The target is the inaD-like protein of Laurasiatheria, possibly a single domain of it: MGPRTVEIIREPSDALGISIAGGKGSPLGDIPIFIAMIQASGVAARTQKLKVGDRIVSINGQPLDGLSHADVVNLLKNAYGRIILQVP

The starting antibody Fv, with its heavy and light chains each numbered sequentially, is: VH: QVHLVQSGAEVKKPGASVKVSCKASGYSSTKGDLHWVRQAPGQRLEWMGWIHTLVGKTRYSQKFQDRVTITRDTSASTAYMELSSLRSEDTAVYYCALEIELVDDELYIIWGQGTMVTVSS VL: DIVMTQSPDSLAVSLGERATINCKSSQNLFNKYDGKHELAWYQQKPGQPPKLLFYWASNRASGVPDRFSGSGSGTDFTLTISSLQAEDVAVYYCHQMLHYPYTFGGGTKVEIK

Modelled complex:
Amino acid sequence: MGPRTVEIIREPSDALGISIAGGKGSPLGDIPIFIAMIQASGVAARTQKLKVGDRIVSINGQPLDGLSHADVVNLLKNAYGRIILQVP
Amino acid sequence: QVHLVQSGAEVKKPGASVKVSCKASGYSSTKGDLHWVRQAPGQRLEWMGWIHTLVGKTRYSQKFQDRVTITRDTSASTAYMELSSLRSEDTAVYYCALEIELVDDELYIIWGQGTMVTVSS
Amino acid sequence: DIVMTQSPDSLAVSLGERATINCKSSQNLFNKYDGKHELAWYQQKPGQPPKLLFYWASNRASGVPDRFSGSGSGTDFTLTISSLQAEDVAVYYCHQMLHYPYTFGGGTKVEIK
Repeated sequence: MGPRTVEIIREPSDALGISIAGGKGSPLGDIPIFIAMIQASGVAARTQKLKVGDRIVSINGQPLDGLSHADVVNLLKNAYGRIILQVP
Repeated sequence: QVHLVQSGAEVKKPGASVKVSCKASGYSSTKGDLHWVRQAPGQRLEWMGWIHTLVGKTRYSQKFQDRVTITRDTSASTAYMELSSLRSEDTAVYYCALEIELVDDELYIIWGQGTMVTVSS
Repeated sequence: DIVMTQSPDSLAVSLGERATINCKSSQNLFNKYDGKHELAWYQQKPGQPPKLLFYWASNRASGVPDRFSGSGSGTDFTLTISSLQAEDVAVYYCHQMLHYPYTFGGGTKVEIK
């Protein structure tokens, strides 16, 4: 499986409906960011292109290496419109 | 949604071991920190440890570290807590609780129904 | 270990009146990595598992009535029931998830006066 790009369209009232694990300050320690849960009602699930265990390496061109868990949560929480995820 | 169903009540003698199961049902891709918490009669809740159900990493309360083992079977969506060298003060209701933090600033904690473990001579 | 101290141990309140429960931690519960206080409130009725009321001190869990509110920061936290209802009779616990072992308060039993 080569790297892939996943596009999510998120309106202001939409929830992404994912949880992530990893990154600095997480209970798991400083490990790569990955998707831990996908809620069926969220827009991430509607893509049908994401699964639990997928590692996310960038969000809208922003690399995630070196960011804290909270930084990545904030990037995702505040991302609206066309959201582009890079998944290895 | 996600439900946690625990194994049935146990009666044990001092010195024995008990293994309590916690099965997740509902949406099958749910992973997170699954905690084990116990409550002796009339006492406060007491955290024992957790396992990340996807990764398998564990953390234990130092109080229980030499007697507790938390494991999971990913294919069965089930976690286990085994407590060895049981004593009468281990008599308690044992709960599993799955913690899920969504990036949408929502936190869910889903509790199993509890498993009564009675240790008596 | 972080010691969680609740006060009062028990509280009798008339229906429709205000109930106030305090929780004090022996250490600051602020998580510098996410900017949140790692403090939760639970309601527990006899024979039932705990029910989450608030997380991150003031964030309302799904399905929790508006009469409940959580507040506080640092080491001092408060759960308030603005107008006590019969179904609110329970034991309430605060819980910290900042440092291992994750500890609970001793509980506050709320009764109808």

All structures and binding changes here are computed rather than measured, and reflect how a predictive model rates each variant's interface.

## Round 1: heavy H52L

The CDR-H2 replacement heavy H52L ranks far below the starting design, which remains the incumbent. The histidine rests against target L28 and F34, whereas the leucine variant cannot be placed reliably on the target. Although these neighbours are nonpolar, a hydrophobic side chain alone appears insufficient.

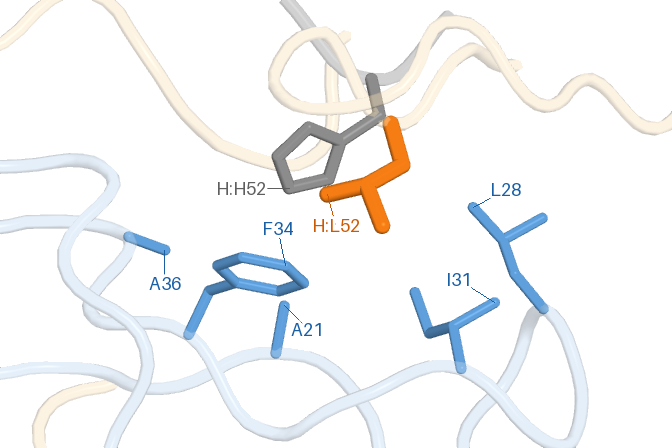
Heavy H52L is shown with the old side chain in gray, the new one in orange, and target A21, L28, I31, F34 and A36 in blue. The close-ups each come from a single predicted structure, whose polar contacts are dashed; the text counts only contacts that most of the models share.

## Round 2: heavy L102W

With heavy L102W in CDR-H3, the design is predicted to bind more tightly and becomes the incumbent. Leucine meets only target strand residues I18 and S19; tryptophan keeps these and adds G17, M37, I38 and Q39. The broad indole's coverage probably outweighs the loss of a backbone hydrogen bond between heavy K31 and target A36.

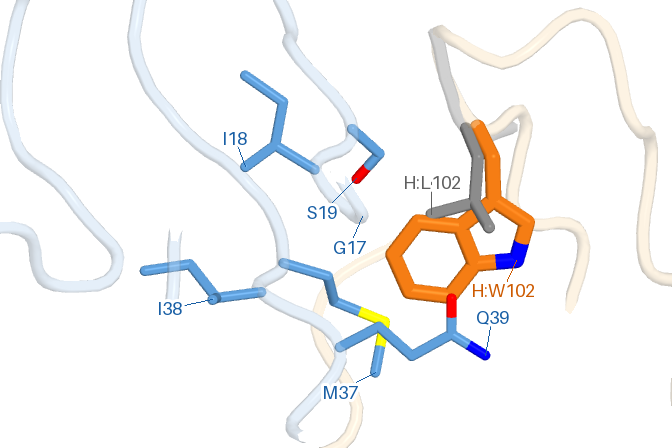
Heavy L102W is shown with target G17, I18, S19, M37, I38 and Q39.

## Round 3: heavy L54M

Heavy L54M, in CDR-H2, scores about level with the incumbent and is not retained. Both side chains lie against target F34 and V52, and methionine also reaches G53. One flexible nonpolar residue seems to stand in for the other.

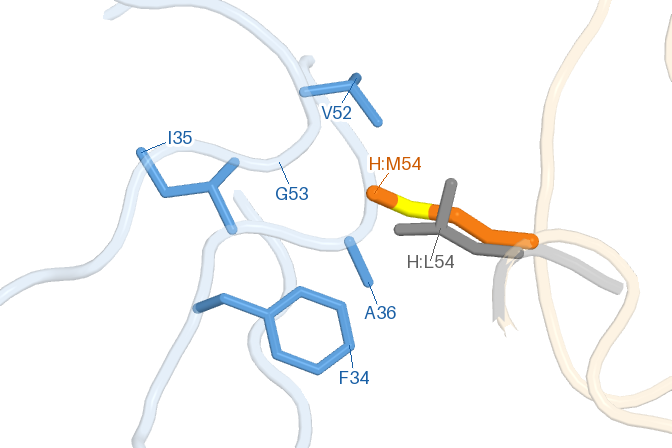
Heavy L54M appears beside target F34, A36, V52 and G53.

## Round 4: heavy L54T and I100P, light Y33R

Combining heavy L54T, heavy I100P in CDR-H3 and light Y33R in CDR-L1 is predicted to be severely damaging, so the incumbent stands. Beforehand, heavy L54 contacts target F34 and V52, heavy I100 contacts target M37, and light Y33 grazes target A70. No dependable complex emerges afterwards. Threonine may shed nonpolar contact and proline may distort the loop, but neither effect is isolated.

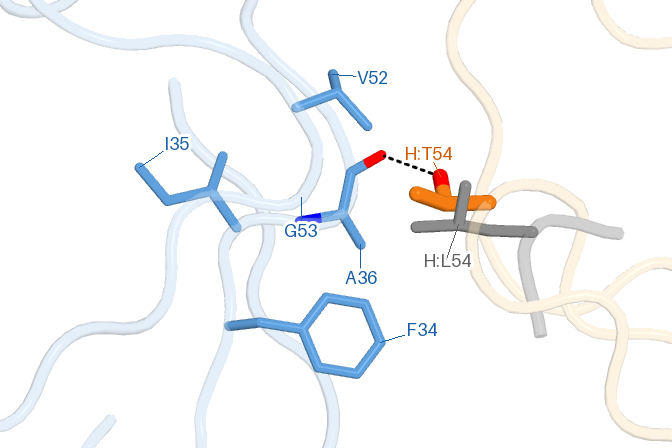
Heavy L54T is drawn with target F34, A36, V52 and G53.

## Round 5: heavy D104R

Heavy D104R, in CDR-H3, ranks far lower and is discarded. The aspartate forms a salt bridge with target R10, sits against A15 and L16, and hydrogen-bonds to the backbone of L16 and G17. The arginine variant has no trustworthy placement, plausibly because a long, positive side chain would repel target R10 and could not accept those hydrogen bonds.

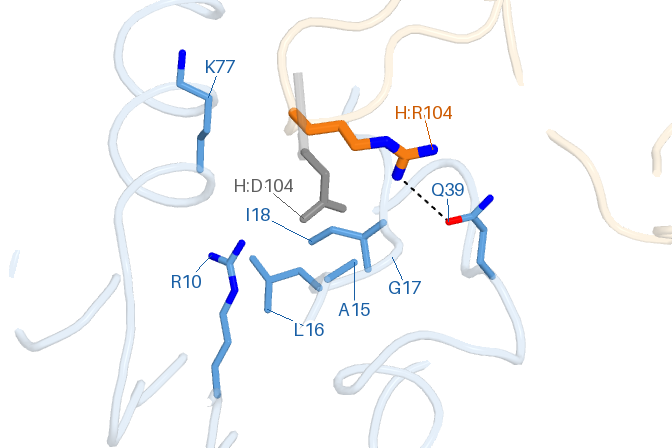
Heavy D104R is shown among target R10, A15, L16 and G17.

## Round 6: heavy L54V, I100T and W102H

Together, heavy L54V, I100T and W102H score far below the incumbent and are dropped. The original side chains cover target F34 and V52, M37, and the surface from I18 across to Q39, respectively. The variant's position is too uncertain to assign contacts. All three replacements reduce nonpolar bulk, which may account for their joint effect.

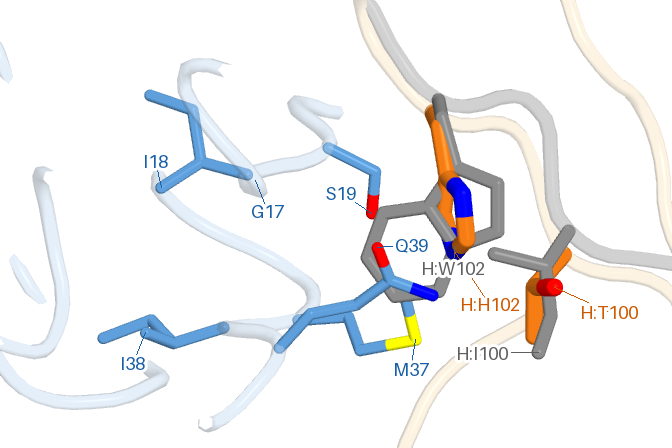
Heavy W102H and I100T appear with target I18, S19, M37 and Q39.

## Round 7: heavy Y27G, W50L and H52S

Heavy Y27G in CDR-H1, with heavy W50L and H52S in CDR-H2, ranks worse, leaving the incumbent in place. Heavy position 27 loses target M37, position 50 trades packing against target P27 and L28 for a marginal touch on L28, and position 52 keeps target L28 but loses F34. Heavy L54 also leaves target V52. A new backbone hydrogen bond from heavy E101 to target S19 apparently cannot offset the lost packing.

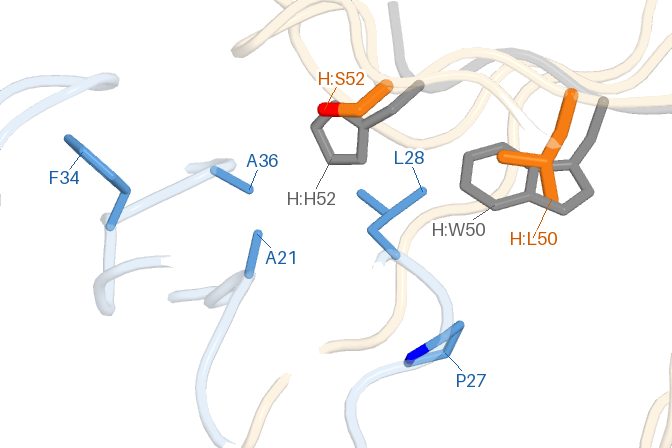
Heavy H52S and W50L are drawn near target P27, L28 and F34.

## Round 8: heavy W102I

The heavy W102I variant is predicted to bind far more weakly and is set aside. Tryptophan spans target G17 to S19 and M37 to Q39, while isoleucine yields no convincing bound arrangement. Its short, β-branched side chain probably cannot bridge these segments as a flat indole does.

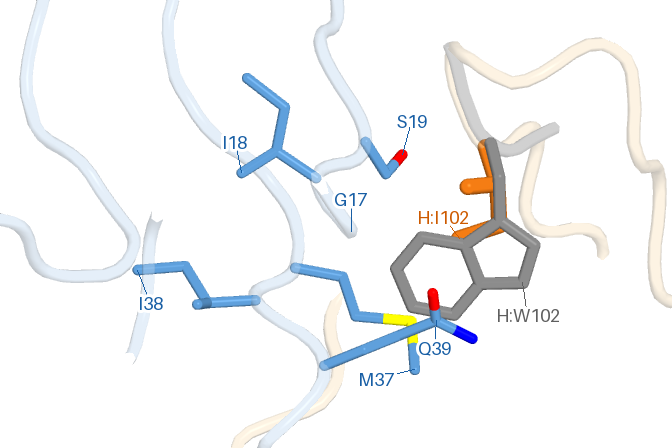
Heavy W102I is shown against target G17 to S19 and M37 to Q39.

## Round 9: light Y33K

Light Y33K ranks higher and is carried forward. Tyrosine only brushes target A70, and lysine is similarly peripheral, skimming G25 and A70. Meanwhile, heavy L54 loses target V52, and heavy K57 loses its hydrogen bond to the target L28 backbone. These contacts do not explain the gain.

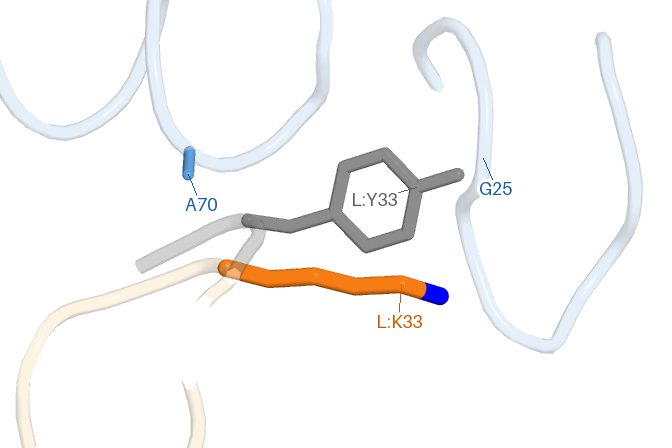
Light Y33K appears with target G25 and A70.

## Round 10: heavy K31G and L54M, light H99K

Heavy K31G in CDR-H1, heavy L54M and light H99K in CDR-L3 together score far above the incumbent, and all are kept. Heavy K31 lies against target A36 and V52; glycine instead restores the backbone hydrogen bond with A36. Heavy M54 reaches target F34, A36 and V52, where leucine meets only F34. Light position 99 makes no persistent contact before or after.

Removing the heavy K31 side chain may let the backbone approach and leave room for methionine. Heavy L54M alone is neutral in round 3, however, and no single replacement can be credited.

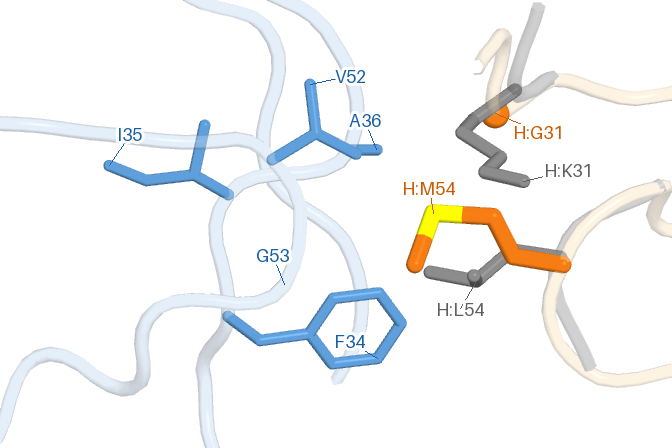
Heavy L54M and K31G are shown with target F34, A36 and V52.

## Round 11: heavy D105S

Heavy D105S, in CDR-H3, is predicted to be damaging and is not adopted. Aspartate lies against K77 on the target helix and forms a salt bridge with it, while serine offers only a hydrogen bond. The charge pairing seems to matter more than a contact gained between heavy Y27 and target A40.

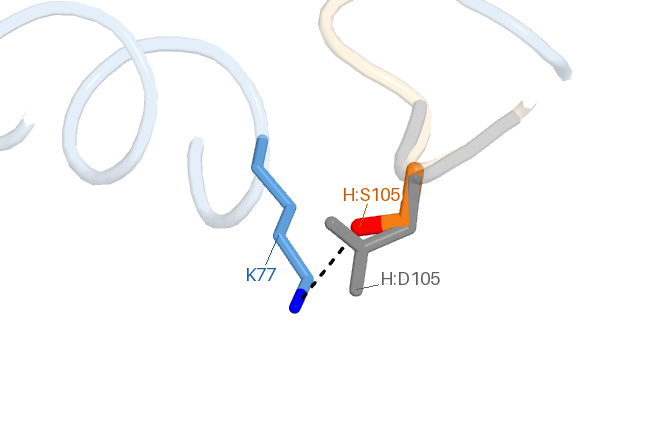
Heavy D105S is drawn beside target K77.

## Round 12: heavy S29L, E101Q and V103I

The incumbent stays after heavy S29L in CDR-H1, with heavy E101Q and V103I in CDR-H3, ranks far worse. Heavy position 29 loses its faint contact with target M37 and V52, and position 101 loses its backbone hydrogen bond to target S19. Heavy I103 preserves valine's backbone pairing with target I18 and its packing against I18, I20 and L76, but exchanges L16 for V73 and K77. Light K36 also comes near target K77. Charge repulsion and a shifted loop could both contribute.

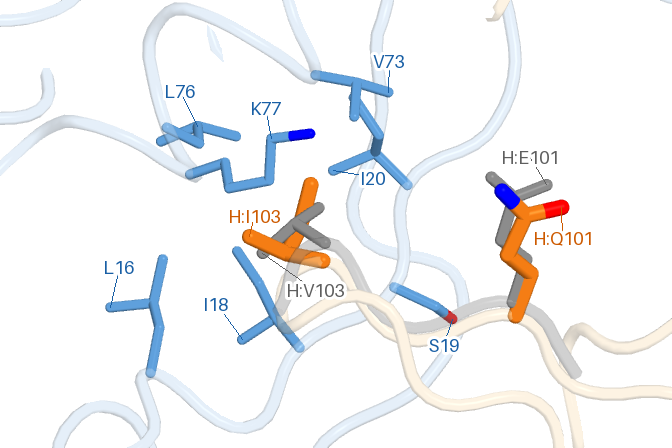
Heavy V103I and E101Q appear with target L16, I18, S19, I20, V73, L76 and K77.

## Round 13: heavy G31Y, W50S and H52M

A variant carrying heavy G31Y, W50S and H52M ranks far lower and is rejected. Tyrosine contacts target A36 and V52 but lacks glycine's backbone hydrogen bond. Serine gives up target P27 and L28, although methionine adds P27 to histidine's L28 contact. Heavy M54, V55 and E101 also lose their interactions with target V52, F34 and S19, respectively, suggesting a broadly loosened interface.

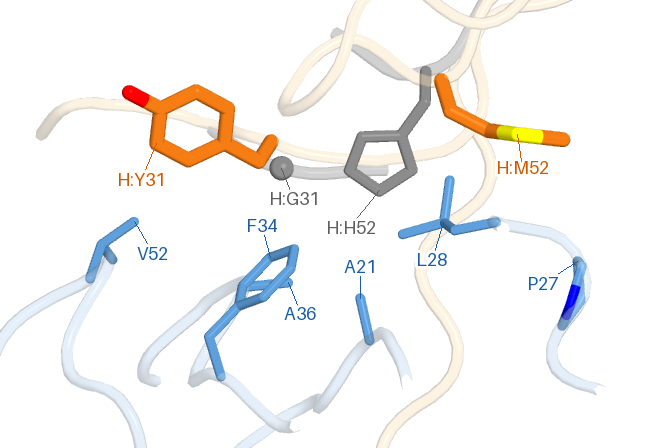
Heavy H52M and G31Y are shown near target P27, L28, A36 and V52.

## Round 14: heavy H52F

With heavy H52F the design is predicted to bind more weakly, so histidine stays. Histidine here contacts only target L28, while phenylalanine also reaches A21, F34 and A36. However, heavy V55 loses target L28 and F34, and heavy T30 loses target M37. The larger ring may displace its neighbours; taken with round 1, this suggests that histidine's particular shape or polarity suits the site.

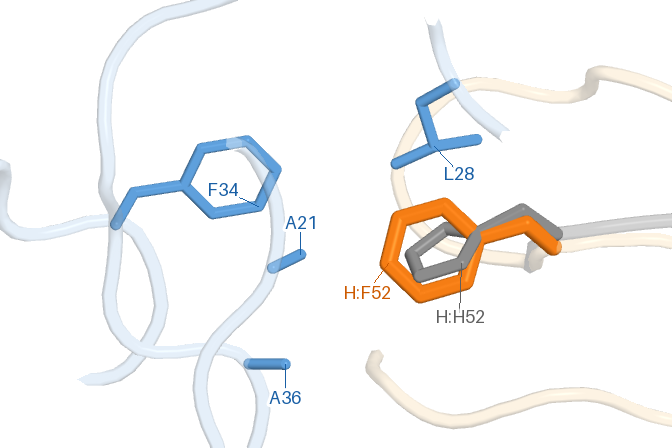
Heavy H52F is drawn with target A21, L28, F34 and A36.

## Round 15: heavy G31T, E101Q and Y108L

Heavy G31T, together with heavy E101Q and Y108L in CDR-H3, scores below the incumbent and is not kept. Threonine still bonds to the target A36 backbone and touches V52, but glycine's backbone-to-backbone pairing is gone. Hydrogen bonds from heavy E101 to target S19 and heavy Y108 to target Q39 also disappear. These losses probably outweigh a new contact between heavy M54 and target G53.

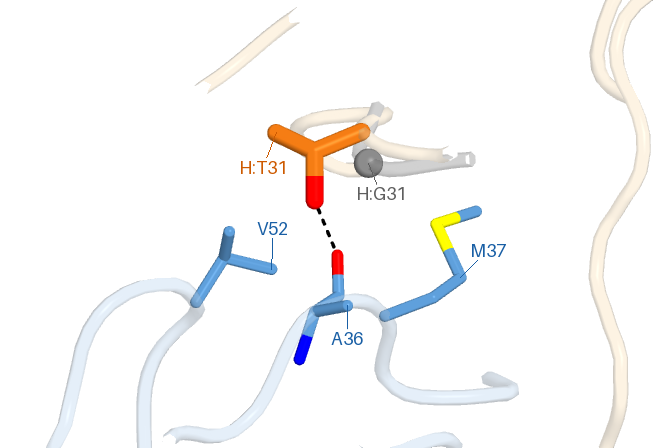
Heavy G31T appears beside target A36, M37 and V52.

## Round 16: heavy E101D

Heavy E101D is predicted to be tolerated, ranking about level, and the incumbent is unchanged. The backbone hydrogen bond to target S19 fades to a slight touch, while light K33 gains one to the target G25 backbone. The changes may cancel, or the S19 bond may matter little.

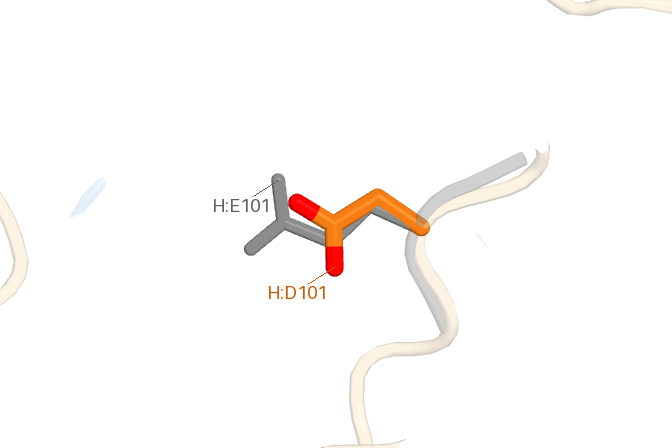
Heavy E101D is shown with no target residue near enough to draw.

## Round 17: light K33D

Light K33D ranks alongside the incumbent, which keeps its lysine. That lysine skims target G25 and A70, and aspartate skims only A70. Such indifference to charge reversal argues against positive charge as the source of the gain in round 9.

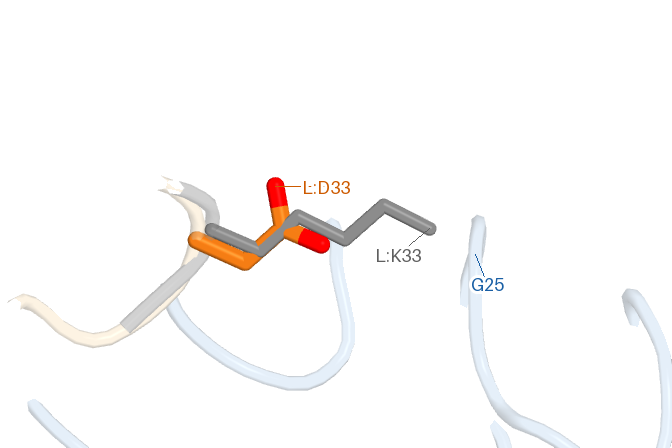
Light K33D is drawn with target G25.

## Round 18: heavy K57Y

The CDR-H2 replacement heavy K57Y ranks lower and is not carried forward. Lysine and tyrosine both rest against target L28, so the contacts leave the difference unexplained.

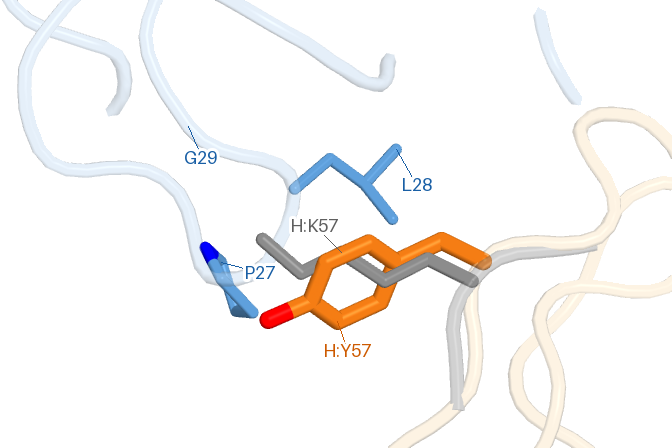
Heavy K57Y appears with target P27, L28 and G29.

## The final design and the target's preferences

The best design is the incumbent from round 10, which carries heavy K31G, L54M and L102W with light Y33K and H99K. It ranks far above the start, and its interface is predicted with confidence.

Its sequence is: VH: QVHLVQSGAEVKKPGASVKVSCKASGYSSTGGDLHWVRQAPGQRLEWMGWIHTMVGKTRYSQKFQDRVTITRDTSASTAYMELSSLRSEDTAVYYCALEIEWVDDELYIIWGQGTMVTVSS VL: DIVMTQSPDSLAVSLGERATINCKSSQNLFNKKDGKHELAWYQQKPGQPPKLLFYWASNRASGVPDRFSGSGSGTDFTLTISSLQAEDVAVYYCHQMLKYPYTFGGGTKVEIK

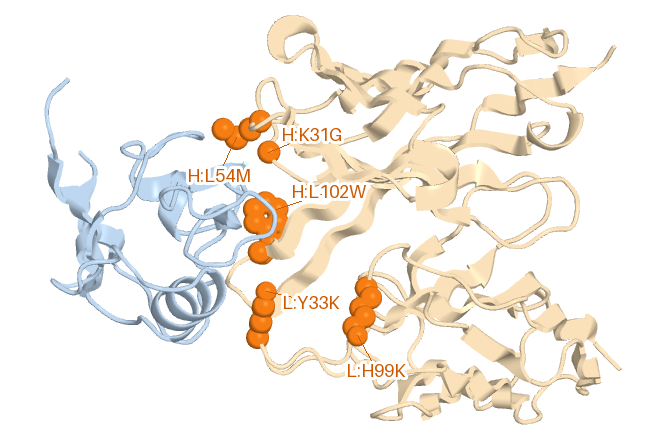
The whole final complex is shown with the target in pale blue, the binder in pale orange, and side chains that differ from the start as orange spheres.

The predictions favor an interface centred on CDR-H3. Heavy position 102 is best served by a broad aromatic, tryptophan, reaching from target I18 to Q39. Heavy V103 pairs with the target I18 backbone and sits among nonpolar side chains, although its role is not tested alone. Aspartates are favored at heavy 104 and 105, opposite target R10 and K77.

Around this core, the preferred combination has glycine at heavy 31, bonded to the target A36 backbone, and a flexible nonpolar methionine at heavy 54, over target F34 and V52. Heavy W50, H52 and K57 gather around target L28. Light 33 accepts either charge, and heavy 101 either acidic residue.

The predictions disfavor reversing the charge at heavy 104, removing it at heavy 105, shrinking heavy W102, exchanging heavy H52 for leucine or phenylalanine, and placing tyrosine at heavy 57. They also caution against added bulk that wins local contacts at the expense of neighbouring packing or backbone hydrogen bonds.